A glycine, the one amino acid without a side chain, lies in a helix at the centre of the site considered here, with a leucine next to it and charged residues nearby. The target is a LysR family transcriptional regulator from Pseudomonadota, possibly a single domain of it, and the binder is a nanobody of 122 residues.

Target sequence: MLDLRRLRYFVALADELHFGRAAQRLHVAQPPLTRQIGLLEAELEFPLFQRTSRTVQLTTAGRRFLPFARAIVDDCVRAEDYARKLARGTAGS

Starting nanobody: QVQLQESGGGLVQAGGSLRLSCAASGTTLRYAISGWYRQAPGKEREFVATIISSGATEYADSVKGRFTISRDNAKNTVYLQMNSLKPEDTAVYYCAVERYSRRLGPGFYEYWGQGTQVTVSS

The two are predicted to dock like this:
Amino acid sequence: MLDLRRLRYFVALADELHFGRAAQRLHVAQPPLTRQIGLLEAELEFPLFQRTSRTVQLTTAGRRFLPFARAIVDDCVRAEDYARKLARGTAGS
Amino acid sequence: QVQLQESGGGLVQAGGSLRLSCAASGTTLRYAISGWYRQAPGKEREFVATIISSGATEYADSVKGRFTISRDNAKNTVYLQMNSLKPEDTAVYYCAVERYSRRLGPGFYEYWGQGTQVTVSS
Repeated sequence: MLDLRRLRYFVALADELHFGRAAQRLHVAQPPLTRQIGLLEAELEFPLFQRTSRTVQLTTAGRRFLPFARAIVDDCVRAEDYARKLARGTAGS
Repeated sequence: QVQLQESGGGLVQAGGSLRLSCAASGTTLRYAISGWYRQAPGKEREFVATIISSGATEYADSVKGRFTISRDNAKNTVYLQMNSLKPEDTAVYYCAVERYSRRLGPGFYEYWGQGTQVTVSS
């Protein structure tokens, strides 16, 4: 099953197109970021990125997958926000 | 059956170079995480380098700028180019591959080679 941390890392890297900047944004070191991207690609059995000598770019499959990953991450945030409202505003409902 | 065969180790003088190879059979390296690890006598095995499907790489600090990992998908082989070798690089070097499998039960599976000795003399 897809892992939420890996999807969050994929979205950050897709936005930055730079491993160092994405790691910085996520407040993690670069090796853990690289590993989580590698694990996601290994599970999907296609690369999400391609690396030239100078750049990181999304593959065609990466571009097509990105909206799904982003929607899942966004939905998780919305669910957490709603759960907090239930805990505060509807305790005892 | 996944098998990993390392080669290219040996004896080299300090400052020299070696290129290790790891040929894989029974799996494709294209979608795998591939890496090199090493173990010196009396020490724990340590990470050296890794390469993922997208071609991104990571290195241990002790080897940055001196070692380069690469992959040839057509030959299903991962390489470690080791330059400016030092006596502290002396170790058995292991190839490792991690891949996902649905057939063996959904999850990640790790495979290791037998290792190749690298000895760097002063």

All structures and binding effects described here are predicted by computation, and none is an experimental result. Residues are numbered sequentially along each chain, without an antibody numbering scheme.

The glycine is Gly38, and its helical stretch of the target runs through the site from Gln30 to Glu43. Beyond it lie a loop bearing Glu45, Phe46 and Pro47 and a strand bearing Phe49 and Arg51, while Phe19 comes from another helix. The starting nanobody touches this surface with all three of its variable loops, CDR1, CDR2 and CDR3. Each trial makes one replacement in the template, meaning the best design so far, and is judged against it.

## Trial 1: Glu58 in CDR2

Replacing the binder's Glu58 with Met is predicted to diminish binding greatly. In the template, the glutamate hydrogen-bonds to the target's Gln30 and Thr34 and lies against Pro31. Methionine has a similar reach but no carboxylate, and the variant cannot be placed on the target with confidence. This end of the helix appears to need a polar partner.

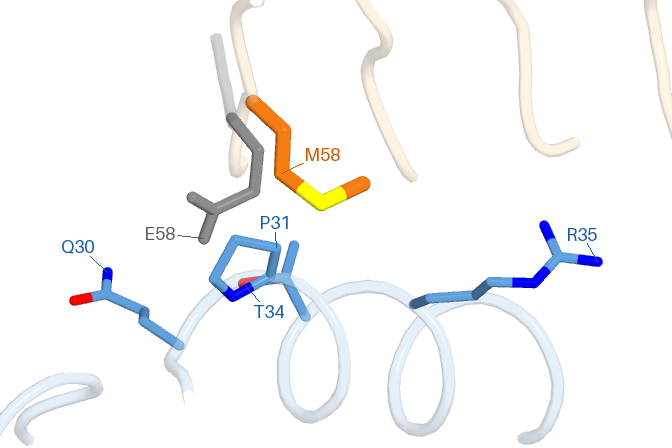
Glu58 to Met beside Gln30, Pro31, Thr34 and Arg35, with the old side chain in gray, the new one in orange and the target's residues in blue. Only one of the repeated predictions is pictured each time, with dashes for its possible hydrogen bonds; a bond that most other predictions lack is treated as absent in the text.

## Trial 2: Phe108 in CDR3

With Phe108 to Ser, predicted affinity is much lower. The phenyl ring covers the target's Leu39, a nonpolar side chain that a small, polar serine would probably leave exposed. No reliable model of the complex emerges, and Phe108 stays.

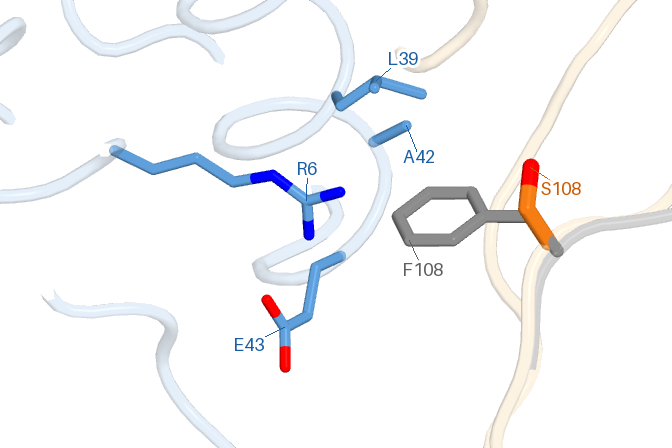
Phe108 to Ser, with the target's Arg6, Leu39, Ala42 and Glu43.

## Trial 3: Tyr31 in CDR1

Tyr31 to Ser is predicted to diminish binding sharply. The tyrosine rests against the target loop at Glu45, Phe46 and Pro47, whereas the variant's position on the target is uncertain. Serine keeps a hydroxyl but little else, which suggests that the contact depends on side-chain bulk.

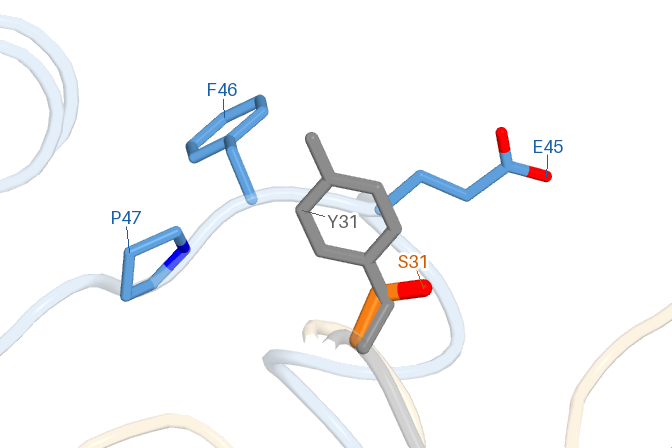
Tyr31 to Ser at the target loop of Glu45, Phe46 and Pro47.

## Trial 4: Ser53 in CDR2

Ser53 to Leu is predicted to boost binding. Serine touches only the target's Glu41, while leucine also reaches Ala42, Phe46 and Pro47, plausibly burying nonpolar surface where the helix gives way to the loop. Elsewhere, the binder's Tyr31 loses its contact with Phe46, and its Arg99 forms a salt bridge with the target's Glu45. The Leu53 variant becomes the template.

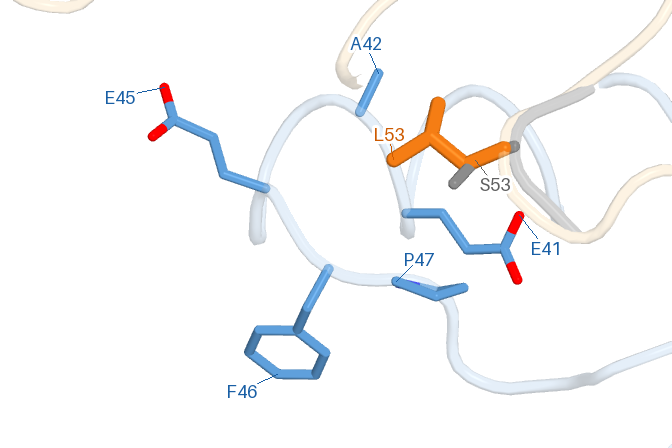
Ser53 to Leu among the target's Glu41, Ala42, Glu45, Phe46 and Pro47.

## Trial 5: Phe108 in CDR3

Predicted affinity is far lower for Phe108 to Thr. Threonine offers one more methyl group than serine, yet again the binder finds no well-defined placement. Both results suggest that a short hydroxyl-bearing side chain cannot stand in for the broad ring over the target's Leu39.

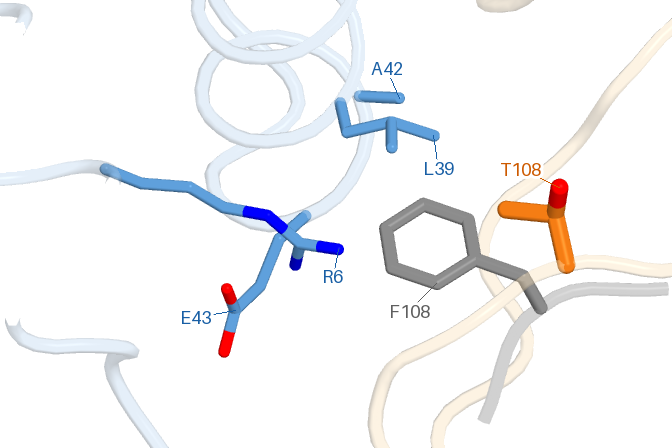
Phe108 to Thr, shown with Arg6, Leu39, Ala42 and Glu43 of the target.

## Trial 6: Tyr100 in CDR3

Tyr100 to Met is predicted to diminish binding by a large margin. The tyrosine lies against the target's Glu43 at the end of the helix, and with methionine the modelled complex becomes unreliable. The flat ring, the hydroxyl or both may matter, since this replacement removes them together.

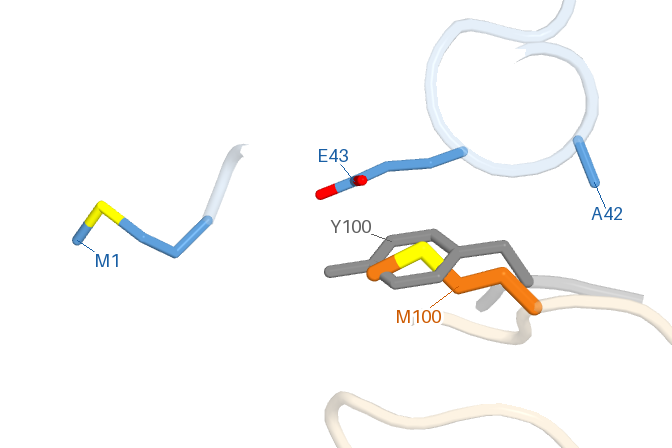
Tyr100 to Met near the target's Met1, Ala42 and Glu43.

## Trial 7: Ala56 in CDR2

For Ala56 to Ile, predicted affinity is higher. Alanine reaches only the target's Phe19, but isoleucine adds Phe49 and Arg51, probably filling a largely nonpolar space between helix and strand.

The rest of CDR2 adjusts. Ser54 gains a further hydrogen bond to the target's Glu41 and touches Pro47, Leu53 exchanges Ala42 for Glu45, and Ile52 loses Thr34 and Ile37. Ile56 joins Leu53 in the template.

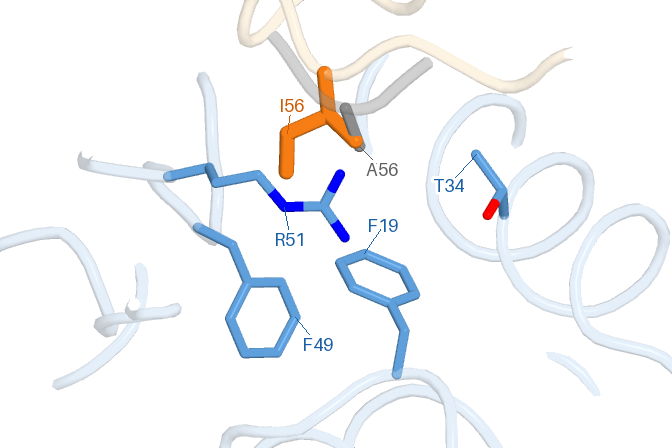
Ala56 to Ile, with the target's Phe19, Thr34, Phe49 and Arg51.

## Trial 8: Pro106 in CDR3

Pro106 to Gly leaves predicted affinity essentially unchanged. Neither residue makes a lasting contact with the target. The hydrogen bond from the binder's Glu58 to Gln30 disappears, as does a contact between its Phe108 and Glu43, apparently at little cost. The template keeps the proline.

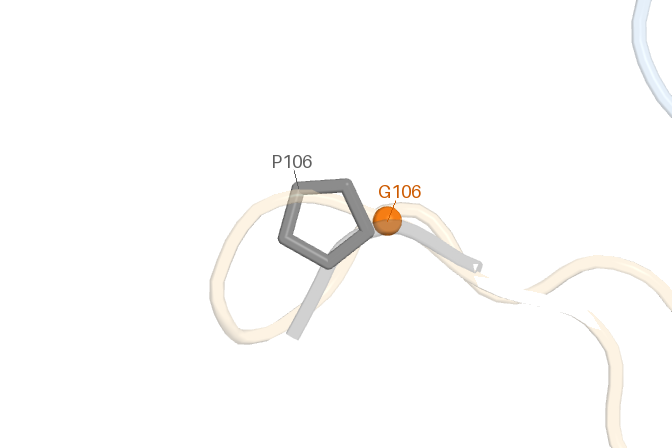
Pro106 to Gly, with no target residue close enough to be drawn.

## Trial 9: Tyr31 in CDR1

With Tyr31 to Leu, predicted affinity is about the same. In this template the tyrosine touches only the target's Glu45, and leucine does likewise. The binder's Ile52 regains Thr34, while Ile56 loses Phe49 and Phe108 loses Glu43. Bulk without an aromatic ring seems sufficient here, although serine was tested before Leu53 arrived at the same target loop, so the comparison is imperfect. Tyr31 is retained.

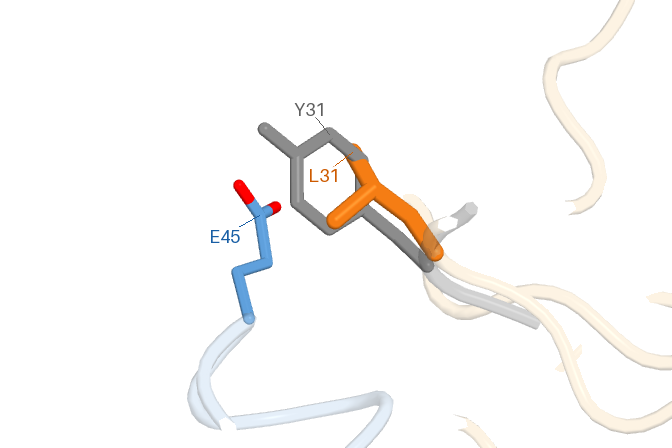
Tyr31 to Leu beside the target's Glu45.

## Trial 10: Ile56 in CDR2

Ile56 to Leu is predicted to diminish binding. Leucine keeps the target's Phe19 and Arg51 but misses Phe49. The binder's Ile52 recovers Thr34 and Ile37, and Phe108 parts from Glu43. Since leucine and isoleucine are isomers, shape is the likely cause: branching next to the backbone may suit this space better.

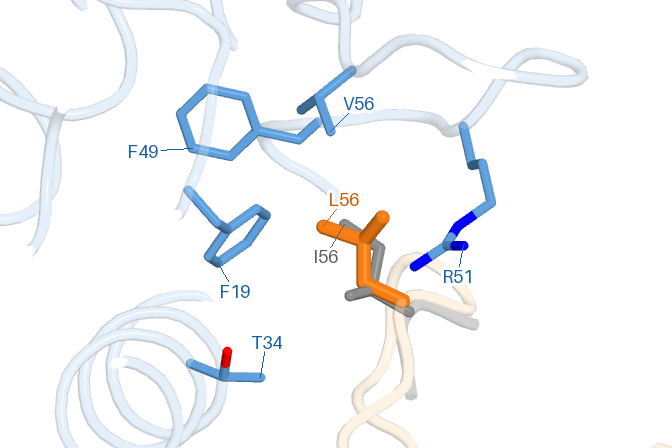
Ile56 to Leu among the target's Phe19, Thr34, Phe49, Arg51 and Val56.

## Trial 11: Ser54 in CDR2

Predicted affinity is much lower after Ser54 to Ile. The serine hydrogen-bonds to the target's Glu41 through both backbone and hydroxyl, and sits against Pro47. Isoleucine removes the hydroxyl and puts a bulky hydrocarbon beside a carboxylate, which may explain why no dependable binding arrangement is found.

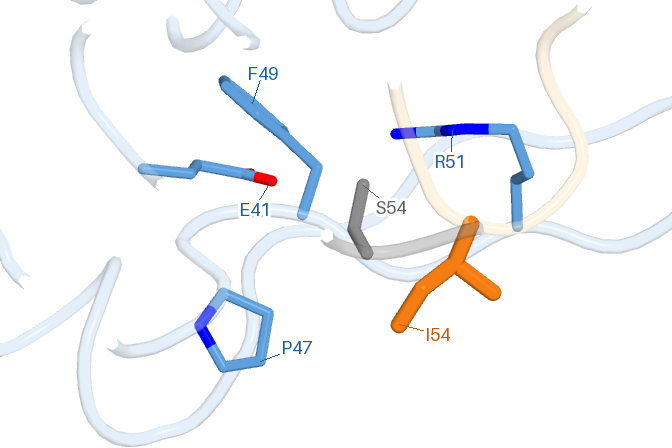
Ser54 to Ile, with the target's Glu41, Pro47, Phe49 and Arg51.

## Trial 12: Ile56 in CDR2

Ile56 to Met gives a lower predicted affinity. Methionine keeps the target's Phe19 and Arg51 and extends to its Gln50 and Val56, but loses Phe49. The binder's Leu53 and Ser54 both leave Pro47 and Phe108 leaves Glu43, while Ile52 regains Thr34 and Ile37 and Leu53 regains Ala42.

Longer reach evidently does not compensate. Of the residues tried here, only isoleucine touches Phe49. That contact is probably just part of its advantage, because it also lapses in trial 9 with no clear penalty.

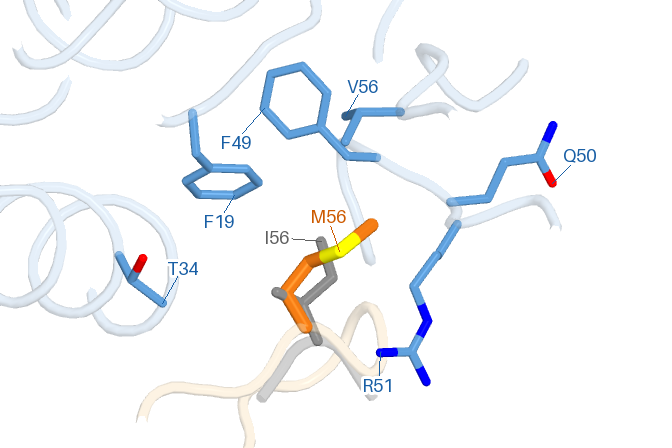
Ile56 to Met, with Phe19, Thr34, Phe49, Gln50, Arg51 and Val56 of the target.

## Trial 13: Ile33 in CDR1

Ile33 to Val is predicted to boost binding. Both side chains lie on the target's Gly38 and Leu39, so the contacts do not explain the gain. Glycine lets a partner come very close to the helix backbone, and the shorter valine may simply fit there with less crowding. Val33 is carried into the template.

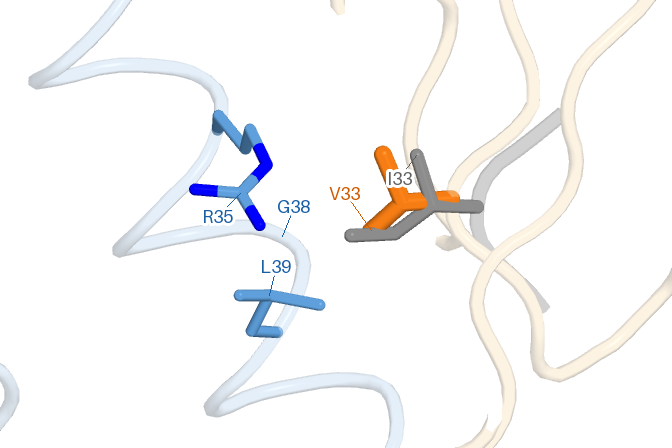
Ile33 to Val facing the target's Arg35, Gly38 and Leu39.

## Trial 14: Ser54 in CDR2

Ser54 to Pro is predicted to diminish binding severely. Proline has neither a hydroxyl nor a backbone NH, so it cannot donate hydrogen bonds to the target's Glu41 as serine does. Its ring may also distort the CDR2 turn. The variant has no trustworthy placement on the target.

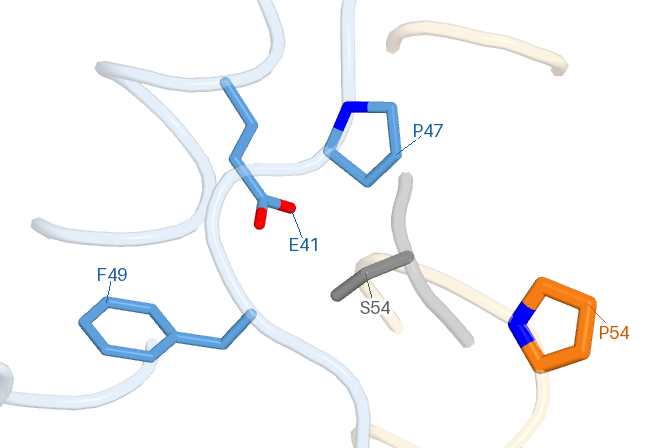
Ser54 to Pro, with the variant laid onto the earlier design's pose beside the target's Glu41, Pro47 and Phe49.

## Trial 15: Leu53 in CDR2

When Leu53 is returned to Ser, predicted affinity is far lower. Serine forms a hydrogen bond to the target's Glu41 but gives up the leucine's packing against Glu41, Glu45, Phe46 and Pro47. In agreement with trial 4, covering this corner appears to be worth more than an added polar bond.

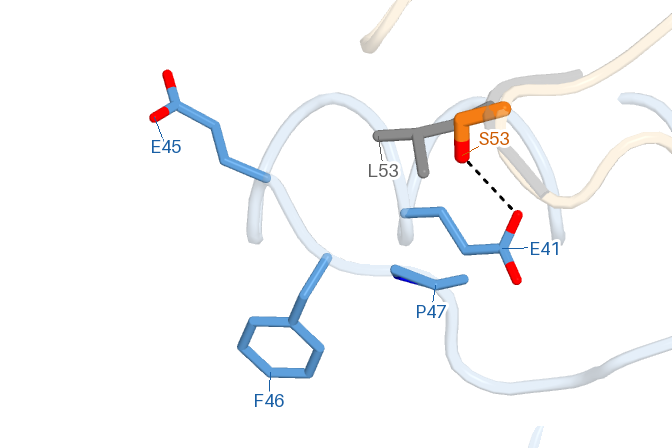
Leu53 to Ser, with the target's Glu41, Glu45, Phe46 and Pro47.

## Trial 16: Ser54 in CDR2

Ser54 to Thr is predicted to diminish binding greatly. Threonine still touches the target's Pro47, but the hydrogen bonds to Glu41 are gone, and the neighbouring Leu53 loses Glu45. A hydroxyl alone is therefore not enough. Taken with isoleucine and proline, the result suggests a tight position where even an extra methyl group upsets the bonding geometry.

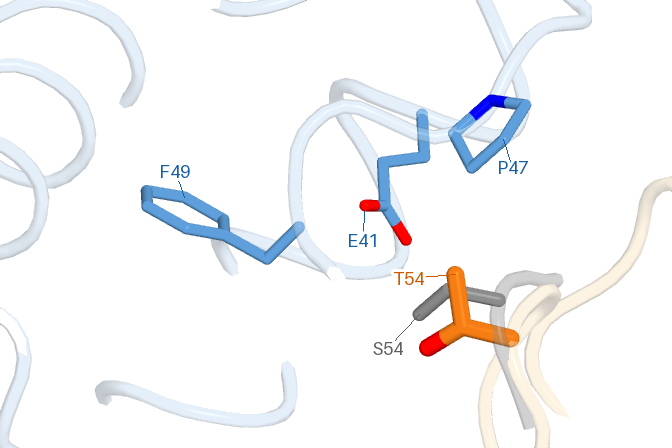
Ser54 to Thr near the target's Glu41, Pro47 and Phe49.

## Trial 17: Thr50 in CDR2

Predicted affinity is higher with Thr50 to Leu. Threonine only grazes the target's Thr34, whereas leucine settles against both Thr34 and Arg35. These target residues are polar, but the threonine methyl and the arginine's hydrocarbon stem offer surface that leucine can plausibly cover. Leu50 enters the template.

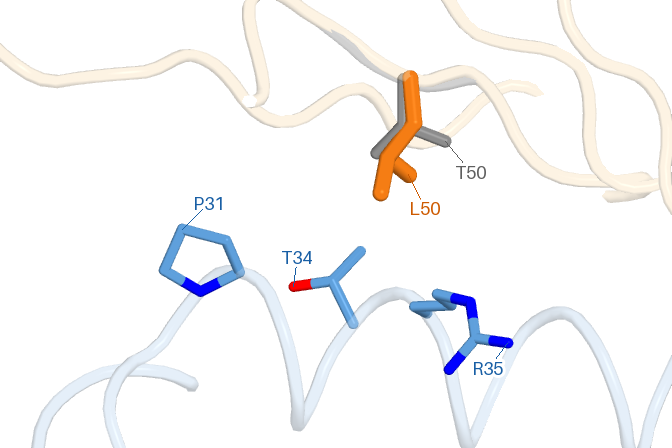
Thr50 to Leu, with the target's Pro31, Thr34 and Arg35.

## Trial 18: Leu50 in CDR2

Leu50 to Arg is predicted to diminish binding. The new arginine hydrogen-bonds to the backbone of the target's Pro31 and still touches Arg35, but it loses Thr34 and brings its positive charge close to that of Arg35. The binder's Glu58 also loses its bond to Gln30. Repulsion and poorer packing probably outweigh the new hydrogen bond, and Leu50 stays.

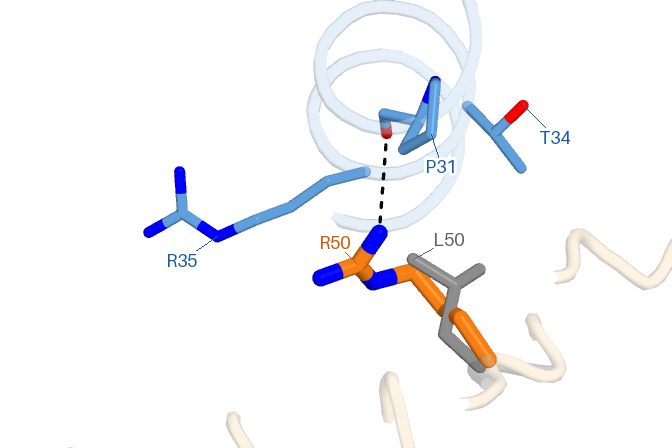
Leu50 to Arg beside the target's Pro31, Thr34 and Arg35.

## Trial 19: Val33 in CDR1

For Val33 to Glu, predicted affinity is much lower. Valine fits against the target's Gly38 and Leu39, while the glutamate variant cannot be positioned with any certainty. A longer, charged side chain would probably be both crowded and stripped of water on this nonpolar patch.

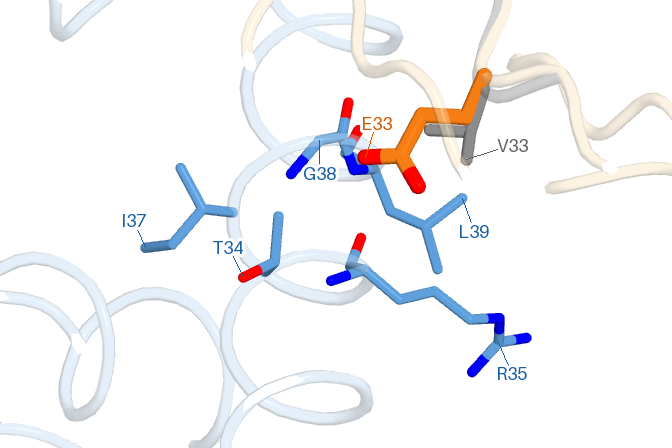
Val33 to Glu, with the variant laid onto the earlier design's pose by the target's Thr34, Arg35, Ile37, Gly38 and Leu39.

## The resulting design

The best design is the template from trial 17, which carries Ile33 to Val, Thr50 to Leu, Ser53 to Leu and Ala56 to Ile. Its predicted affinity is far higher than that of the starting nanobody, and its interface is modelled with confidence.

Final nanobody: QVQLQESGGGLVQAGGSLRLSCAASGTTLRYAVSGWYRQAPGKEREFVALIILSGITEYADSVKGRFTISRDNAKNTVYLQMNSLKPEDTAVYYCAVERYSRRLGPGFYEYWGQGTQVTVSS

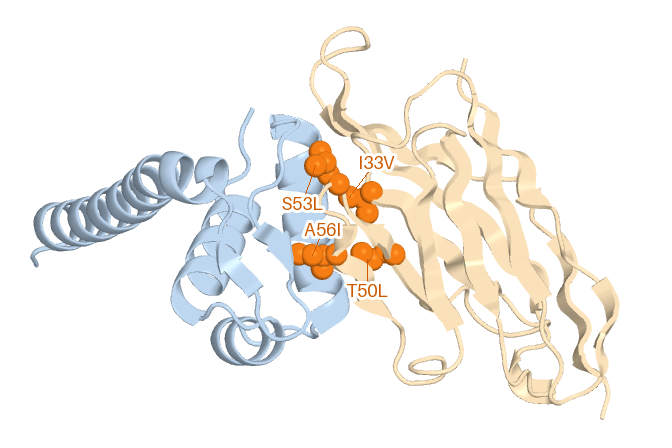
The whole final complex, with the target in pale blue, the binder in pale orange and the side chains that differ from the start as orange spheres.

## What the target asks of a binder

The predictions favor well-fitted nonpolar side chains, mostly in CDR2. These are Leu50 on the target's Thr34 and Arg35, Leu53 between Glu41 and the Glu45 to Pro47 loop, and Ile56 against Phe19, Phe49 and Arg51. Over Gly38 and Leu39, they favor a compact valine at binder position 33.

They also favor keeping the polar anchors, Ser54 at the target's Glu41 and Glu58 at Gln30 and Thr34. In CDR3 they favor the rings of Phe108, on the target's Arg6 and Leu39, and Tyr100, which lies on Glu43 and hydrogen-bonds to the backbone of Met1. Binder position 31 accepts tyrosine or leucine, and position 106 proline or glycine. The binder's Glu98 pairs with Arg35, its Ile52 lies on Gly38 and its framework Phe47 touches Pro31, but none of these is tested by replacement.

The predictions argue against charge at binder position 33, a positive residue at 50, and anything bulkier than serine at 54. They also disfavor small polar residues at 31, 53 and 108, methionine at 58 or 100, and leucine or methionine at 56, where shape appears to count for more than reach.